# Mutating a minibinder against a cupin domain-containing protein

The target is a cupin domain-containing protein from Gammaproteobacteria, possibly just one domain of it. Its binding site spans β-strands, a short helix and nearby loops, mixing aromatic and acidic side chains.

Target sequence: MDIRKAQITDEFVVLDGQQRASRVAVNEGMYAALDRDFNQFRQCSLVAQYEFSGPWNSWEIHPAGDETVILLSGSATFTLLTGDGQQQVALATAGDYVLIPQGIWHTATTSEATRLLFITPGENTRHHQGAEPPAL

Starting minibinder, 75 residues: MKKYLFIFDDGSKVNVTIYDNGVVKAISPDNNVYQVRYKGKVYLYALPPDDGIKGDWYVIIIDGDNITVKKIKAQ

Predicted complex (target, then binder):
Amino acid sequence: MDIRKAQITDEFVVLDGQQRASRVAVNEGMYAALDRDFNQFRQCSLVAQYEFSGPWNSWEIHPAGDETVILLSGSATFTLLTGDGQQQVALATAGDYVLIPQGIWHTATTSEATRLLFITPGENTRHHQGAEPPAL
Amino acid sequence: MKKYLFIFDDGSKVNVTIYDNGVVKAISPDNNVYQVRYKGKVYLYALPPDDGIKGDWYVIIIDGDNITVKKIKAQ
């Protein structure tokens, strides 16, 4: 692995089950490369930066591990579906973060052009479309 | 602002709004959409909603007024 500066918007990082890091170029074929080159993402986490404006209008769940979400710019409110109902966590200052436990459905809404950094255990990630959470 | 409805060859749809200030919003009843800015372009990865990355998916690439849609075949 070459030692050099990189930008997260140009290259994402995969962390594998042996604590090795690999760069993956952000391009149209990136997700195919992730699936092909990392053993169907078993025991891998993706370090990625995404942009959001407004509600996700979908829910996500990561059964393979805990997710870290770090605010880089803008603002976000995460809603997590816990055993006692819904819990909200607001990220307002760059550097604020939330840990989303394994197996917890979550969604978010953001200010315009909000940038979030994700460290996601991507194996078997599932989604549910719409504003309402999935039935448990 | 400009609004687009992309209907892919599998019948799935993505609604995209592009504001005058360059902000892009994308939502889909069918796909999970991930948005990345890369070298001045916006990439919208429209992935299948369940079972991870299986089957074909689509990428919408927004480069100013130029919009390209590509289908990415599964391995």

All structures and effects on binding here are computed predictions, not measurements. Each mutant is made from the incumbent, the best binder design so far, and compared with it.

## W57Y

Is W57Y worth synthesizing for tighter binding?

Result: Yes, likely so; predicted binding is far better. The binder's Trp57 rests against target Tyr31 and Ala32. Tyrosine keeps those contacts and hydrogen-bonds to the target backbone from Glu28 through Ala32. Its hydroxyl probably suits the exposed backbone where the helix begins, outweighing hydrogen bonds lost at binder Gln35 and Pro49. This mutant becomes the incumbent.

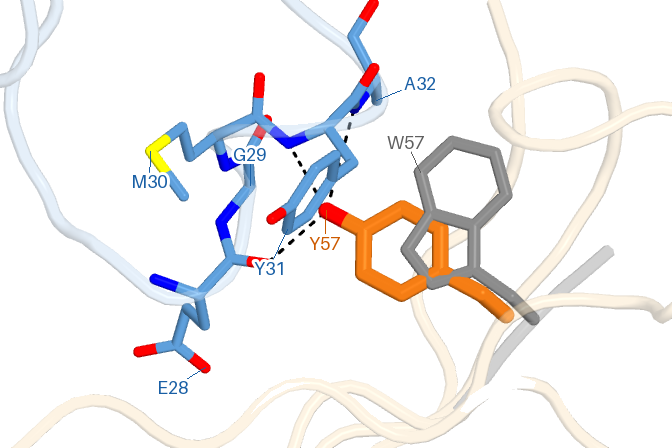
W57Y beside target Glu28 through Ala32, with the old side chain gray, the new one orange and target residues blue. Here and below, any dashes link polar atoms that lie close in one sampled model; the description keeps to bonds found in a majority of the models.

## I27H and Q35K

I27H with Q35K: keep or toss, binding-wise?

Result: Toss; modelled binding worsens sharply. The binder's Lys35 retains the backbone pairing with target Glu51 and adds a salt bridge to it, but binder His27 only grazes target Asn57, where isoleucine sits snugly. The new salt bridge does not rescue the pair, and either mutation could be responsible.

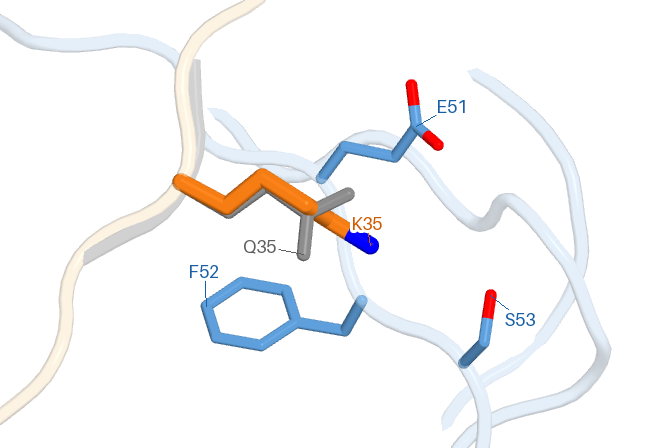
Q35K with target Glu51, Phe52 and Ser53.

## N32V and Y34R

After N32V and Y34R, does the binder attach better?

Result: Yes, it is predicted to attach better. Like the tyrosine it replaces, binder Arg34 contacts target Tyr50 and His127, but it turns a hydrogen bond with target Glu60 into a salt bridge. Binder Val32 stays against target His127 while giving up hydrogen bonds to it and Gln129. The backbone of binder Ser28 now bonds to target Asn57 and Gln129. Charge pairing plausibly helps, though neither mutation is tested alone. Both carry forward.

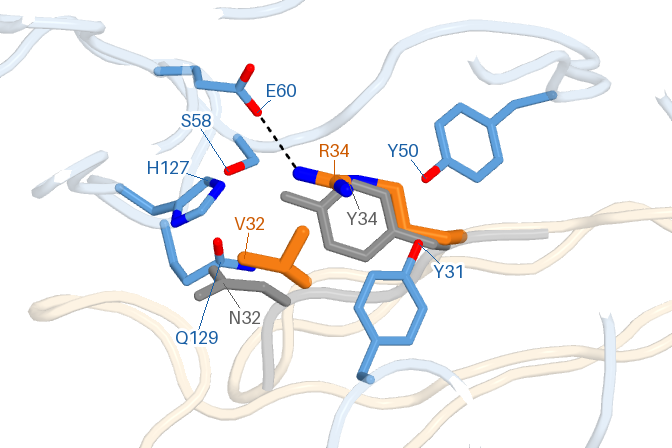
Y34R and N32V with target Tyr50, Glu60, His127 and Gln129.

## I61L

Does I61L make a better, worse or equivalent binder?

Result: A far worse binder, by prediction. Isoleucine and leucine at binder position 61 both merely brush target Glu28, so the contacts do not explain the drop. The incumbent stays.

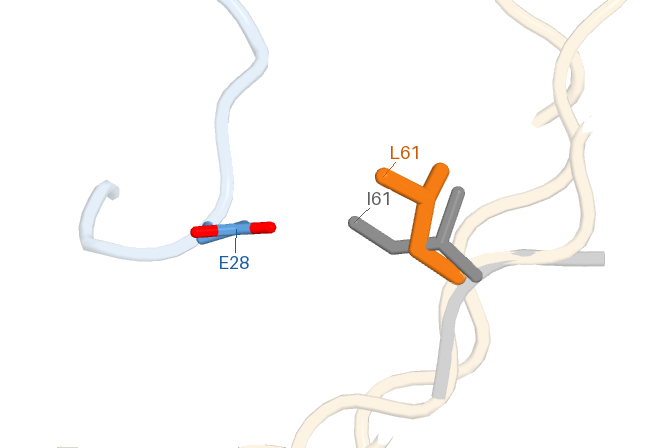
I61L near target Glu28.

## V23S

If the goal is tighter binding, is V23S worth making?

Result: Probably not; computed binding looks unchanged. The binder's Val23 skims target Ser53, Glu112 and Ala113. Serine engages Glu112 more closely and hydrogen-bonds to it, but may only be replacing a bond that water could supply. Valine stays.

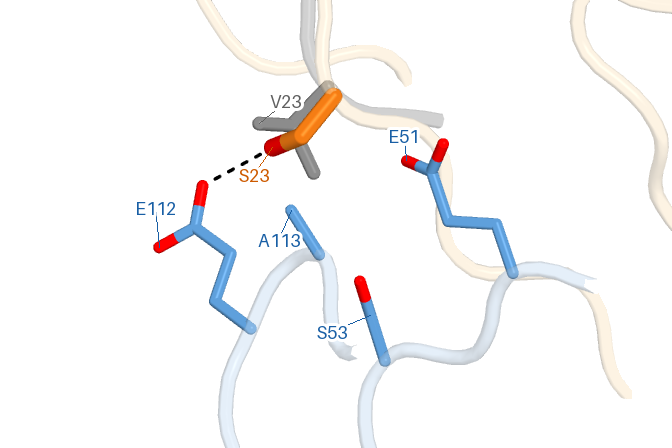
V23S with target Ser53, Glu112 and Ala113.

## R34W and Q35I

R34W plus Q35I: keep or toss?

Result: Toss; predicted binding worsens. The binder's Trp34 lies against target Tyr50, Phe52, Trp56 and Glu60, but forfeits arginine's salt bridge to Glu60 and hydrogen bond to target His127. Binder Ile35 keeps only the backbone pairing with target Glu51, and binder Tyr45 loses target Met30. Extra aromatic contact may be a poor trade for charge pairing, though Q35I could also be the cause.

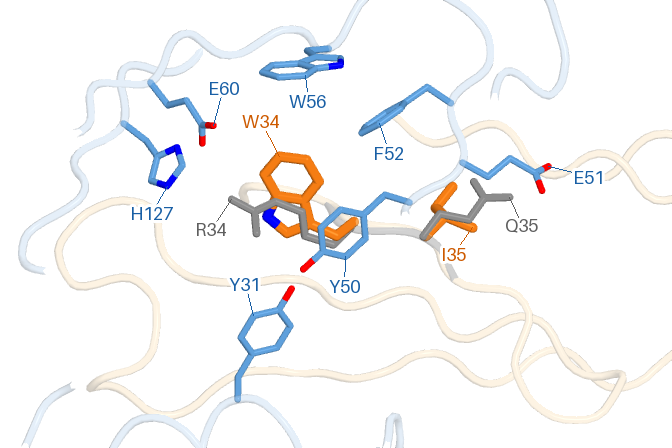
R34W and Q35I with target Tyr50, Glu51, Phe52, Trp56 and Glu60.

## Y45H

Does the binder hold the target better after Y45H?

Result: No, it is expected to hold less well. The binder's His45 preserves the hydrogen bond to target Asn27's backbone and the contact with Tyr31, but meets target Glu28 in place of Met30. Binder Tyr43 loses target Asn27, while binder Arg34 gains Tyr31. The smaller, more polar ring probably covers this hydrophobic patch less well. Tyrosine stays.

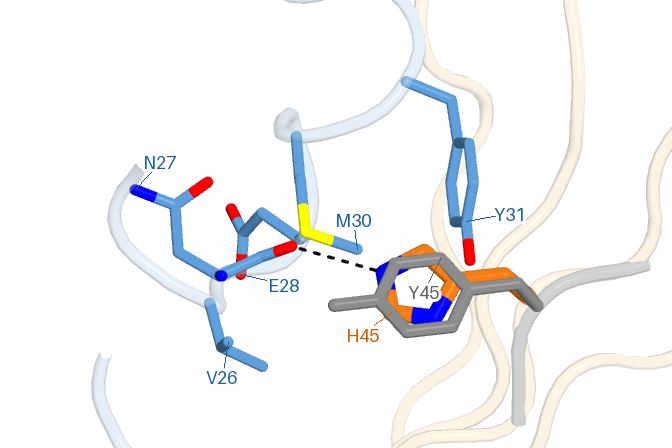
Y45H with target Asn27, Glu28, Met30 and Tyr31.

## R37H and V59R

How do R37H and V59R rate together: better, worse or equivalent?

Result: Much worse in modelled binding. The binder's His37 trades a salt bridge with target Glu51 for a hydrogen bond, while removing a positive charge near target Arg115. Binder Arg59 adds a salt bridge to target Glu28, which valine simply touches. Binder Pro49 and Tyr57 lose contact with target Gln129 and Gly29, respectively. The lost charge pair or the bulkier residue at 59 could be at fault, and neither mutation is kept.

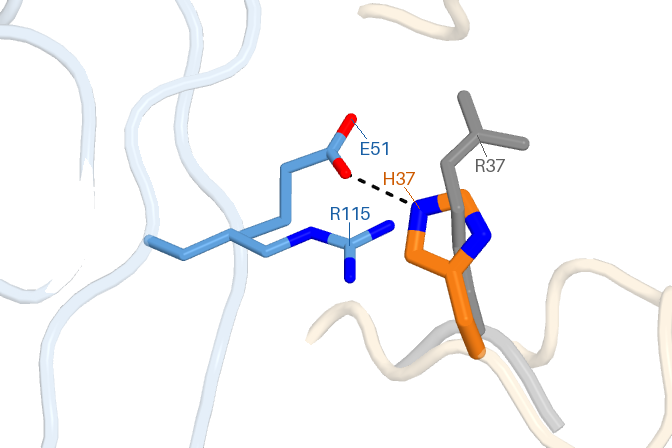
R37H with target Glu51 and Arg115.

## Y38K and D51K

Is the mutant with Y38K and D51K worth synthesizing for a tighter grip?

Result: Yes, probably; predicted binding improves. The binder's Lys38 keeps tyrosine's contacts with target Asp10 and Val26, reaches Thr9 and hydrogen-bonds to the Val26 backbone. A flexible, positive side chain plausibly suits this acidic spot. Binder Asp51 grazes target Arg126, whereas Lys51 has no lasting partner. The visible gains are at 38, but the effects are not separated. Both mutations join the incumbent.

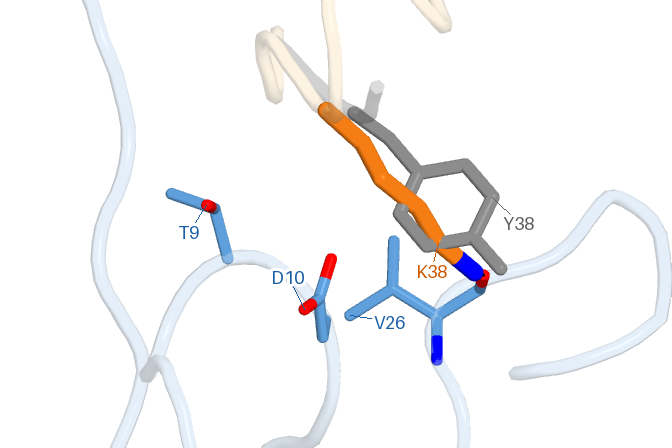
Y38K with target Thr9, Asp10 and Val26.

## V23M and S28N

For binding, should V23M with S28N be kept or tossed?

Result: Tossed; computed binding weakens. The binder's Met23 meets target Glu112 more loosely than valine does in this incumbent, and binder Asn28 keeps the backbone hydrogen bond to target Asn57 but not to Gln129. Binder Ile27 also loses Asn57, and binder Tyr57 its bond to target Ala32. Either larger side chain may disturb the fit.

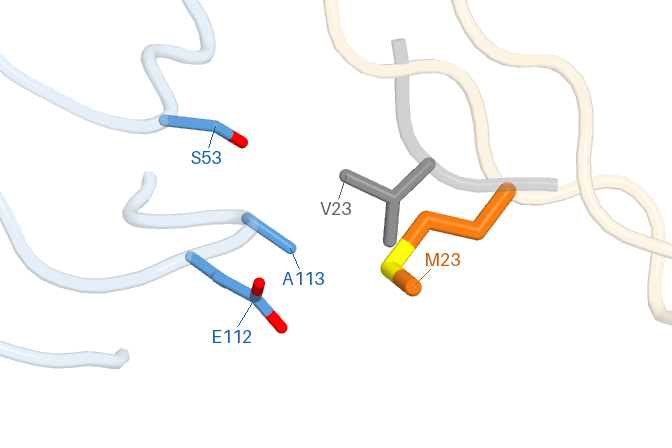
V23M with target Ser53, Glu112 and Ala113.

## I53A and K54R

Do I53A and K54R help the binder attach?

Result: No, it is predicted to attach about as before. The binder's Ala53 still touches target Tyr31 but no longer reaches Leu34 or Asp35, while binder Arg54 leans on Asp35 as lysine does. A hydrogen bond appears at target Thr9 and another disappears at Met30. Isoleucine's extra reach may be dispensable, or the changes may offset each other. The incumbent stands.

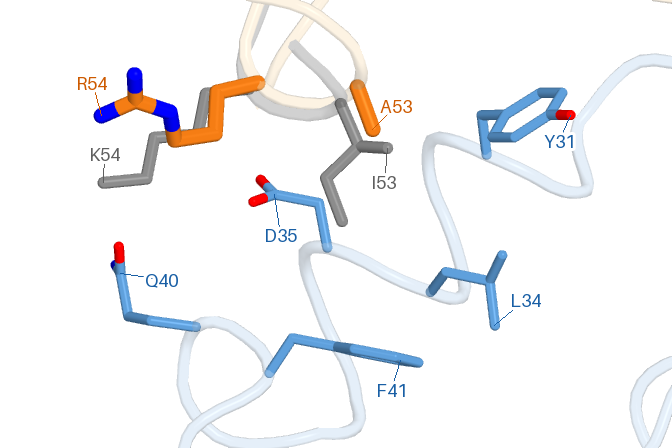
I53A and K54R with target Tyr31, Leu34 and Asp35.

## K25E and P29D

With K25E and P29D, is the binder better, worse or equivalent?

Result: Equivalent, as modelled. Binder position 25 rests on the neutral target Ser53 with either charge. Binder Asp29 hydrogen-bonds to target Asn57, which proline only brushes. Elsewhere, binder Asn21 gains a bond to target Glu112 and binder Lys38 loses target Thr9. Neither mutation carries forward.

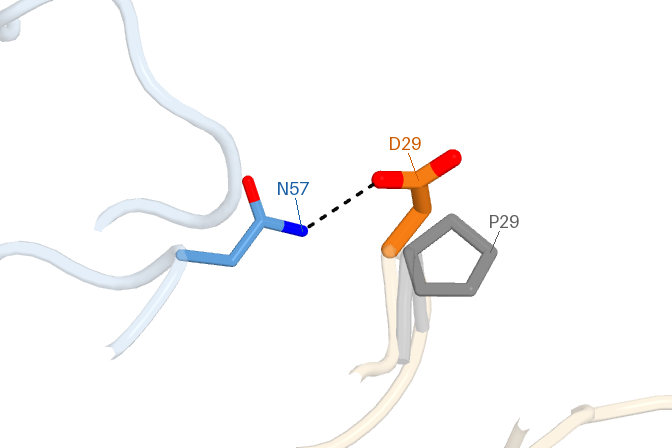
P29D with target Asn57.

## K39R and I61Y

Are K39R and I61Y worth making for tighter binding?

Result: Probably not; predicted binding looks about the same. The binder's Arg39 preserves lysine's salt bridge with target Asp10, as expected when the charge is conserved. Binder Tyr61 loses isoleucine's faint contact with target Glu28. The contacts leave open why tyrosine is tolerated in this pair when leucine alone is not. The incumbent remains.

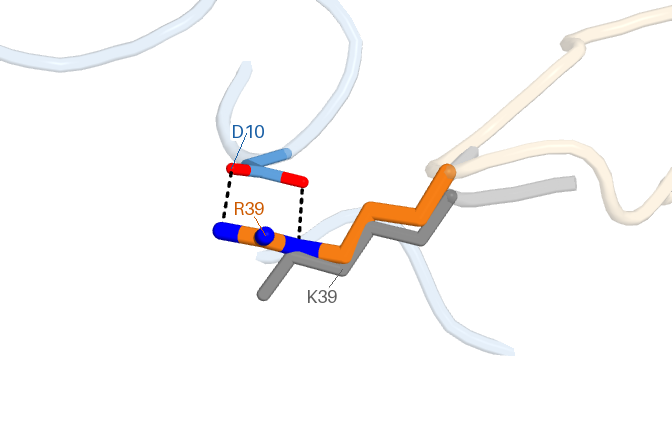
K39R with target Asp10.

## L47F and P49L

L47F alongside P49L: keep or toss?

Result: Toss; binding is expected to worsen. Binder positions 47 and 49 keep their respective target partners, Tyr31 and Gln129, but binder Ile53 loses target Leu34 and Asp35. Added bulk or the loss of proline's rigidity may shift the binder loop that carries it.

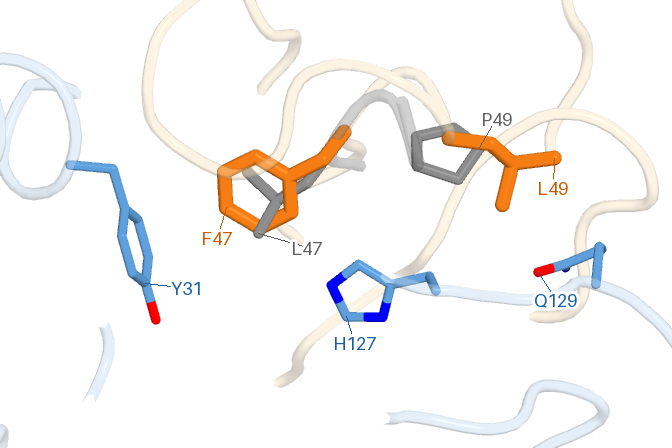
P49L and L47F with target Tyr31, His127 and Gln129.

## N21I

After N21I, does the binder attach better than before?

Result: No, it is predicted to attach far less well. The binder's Asn21 just grazes target Glu112, isoleucine makes no consistent contact, and binder Gln35 gains a hydrogen bond to target Glu51. These changes do not explain the loss, though a β-branched residue may fit the binder's loop poorly. Asparagine stays.

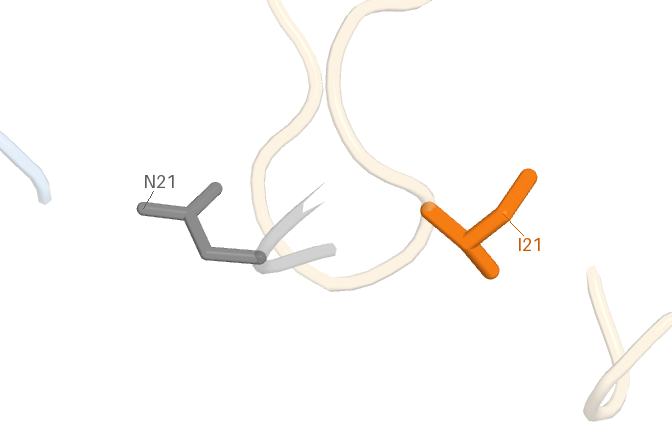
N21I with the old binder laid onto the new pose and no target residue near enough to draw.

## Q35I and V36L

Q35I with V36L: better, worse or equivalent?

Result: Far worse in computed binding. The binder's Ile35 keeps the backbone pairing with target Glu51 but loses glutamine's other contact with it. Binder Leu36 retains target Val26 and Tyr50 while exchanging Thr9 for Phe12, and binder Lys38 also loses Thr9. This strand seems sensitive to side-chain shape, although the two effects cannot be separated. The incumbent holds.

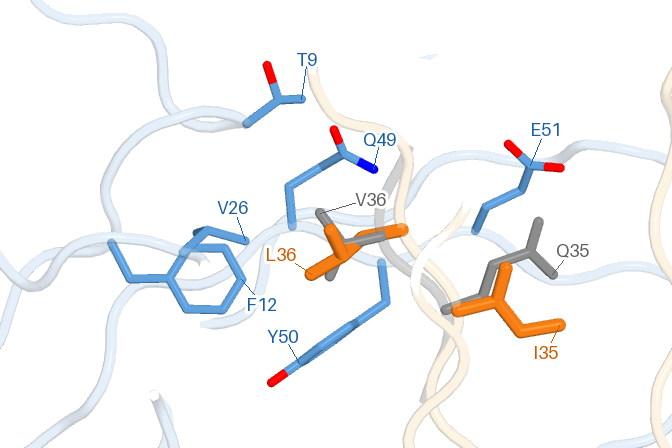
V36L and Q35I with target Thr9, Phe12, Val26, Tyr50 and Glu51.

## N31L and T68V

Would N31L with T68V be worth synthesizing to tighten binding?

Result: Probably not; modelled binding looks unchanged. Binder position 31 hydrogen-bonds to target Gln129 through its backbone, which leucine also supplies. Binder position 68 has no persistent target contact as threonine or valine. Neither mutation is adopted.

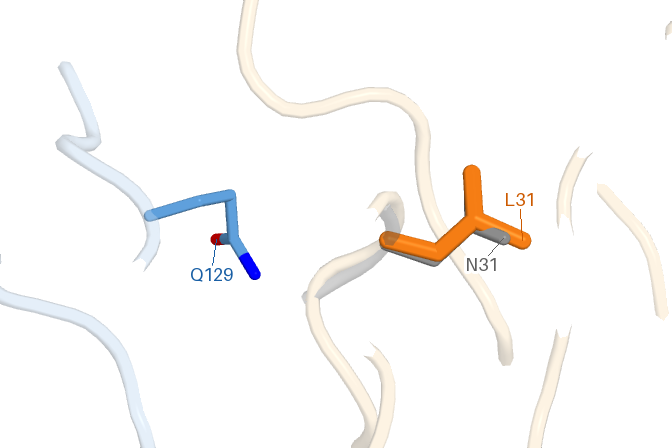
N31L with target Gln129.

## The best design and what the target favors

The best design carries N32V, Y34R, Y38K, D51K and W57Y. It is predicted to bind far better than the start, with a confidently modelled interface.

Final sequence: MKKYLFIFDDGSKVNVTIYDNGVVKAISPDNVVRQVRKKGKVYLYALPPDKGIKGDYYVIIIDGDNITVKKIKAQ

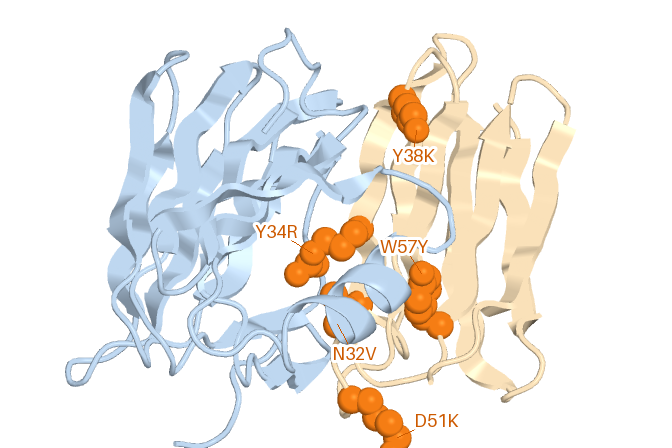
The final complex, with the target pale blue, the binder pale orange and side chains that differ from the start as orange spheres.

At the target helix, the predictions favor aromatic rings that also hydrogen-bond to backbone. Single mutations support this: tyrosine greatly outperforms tryptophan at binder position 57 and beats histidine at 45.

They also favor a binder strand paired through Gln35 with target Glu51, with compact Val36 against target Val26 and Tyr50. Around it, positive side chains meet acids: binder Arg34 at target Glu60, Arg37 at Glu51, and Lys38 and Lys39 at Asp10. Binder Val32 covers target His127. These preferences rest on paired mutations and are less certain.

The predictions argue against I61L and N21I, despite how little either position touches the target. They also disfavor every tested pair that replaces binder Gln35, and the pairs that enlarge positions 23 and 28 or 47 and 49. A new salt bridge or hydrogen bond is no guarantee of improvement; the favored designs add polar contacts while keeping the central strand and the helix-facing tyrosines in place.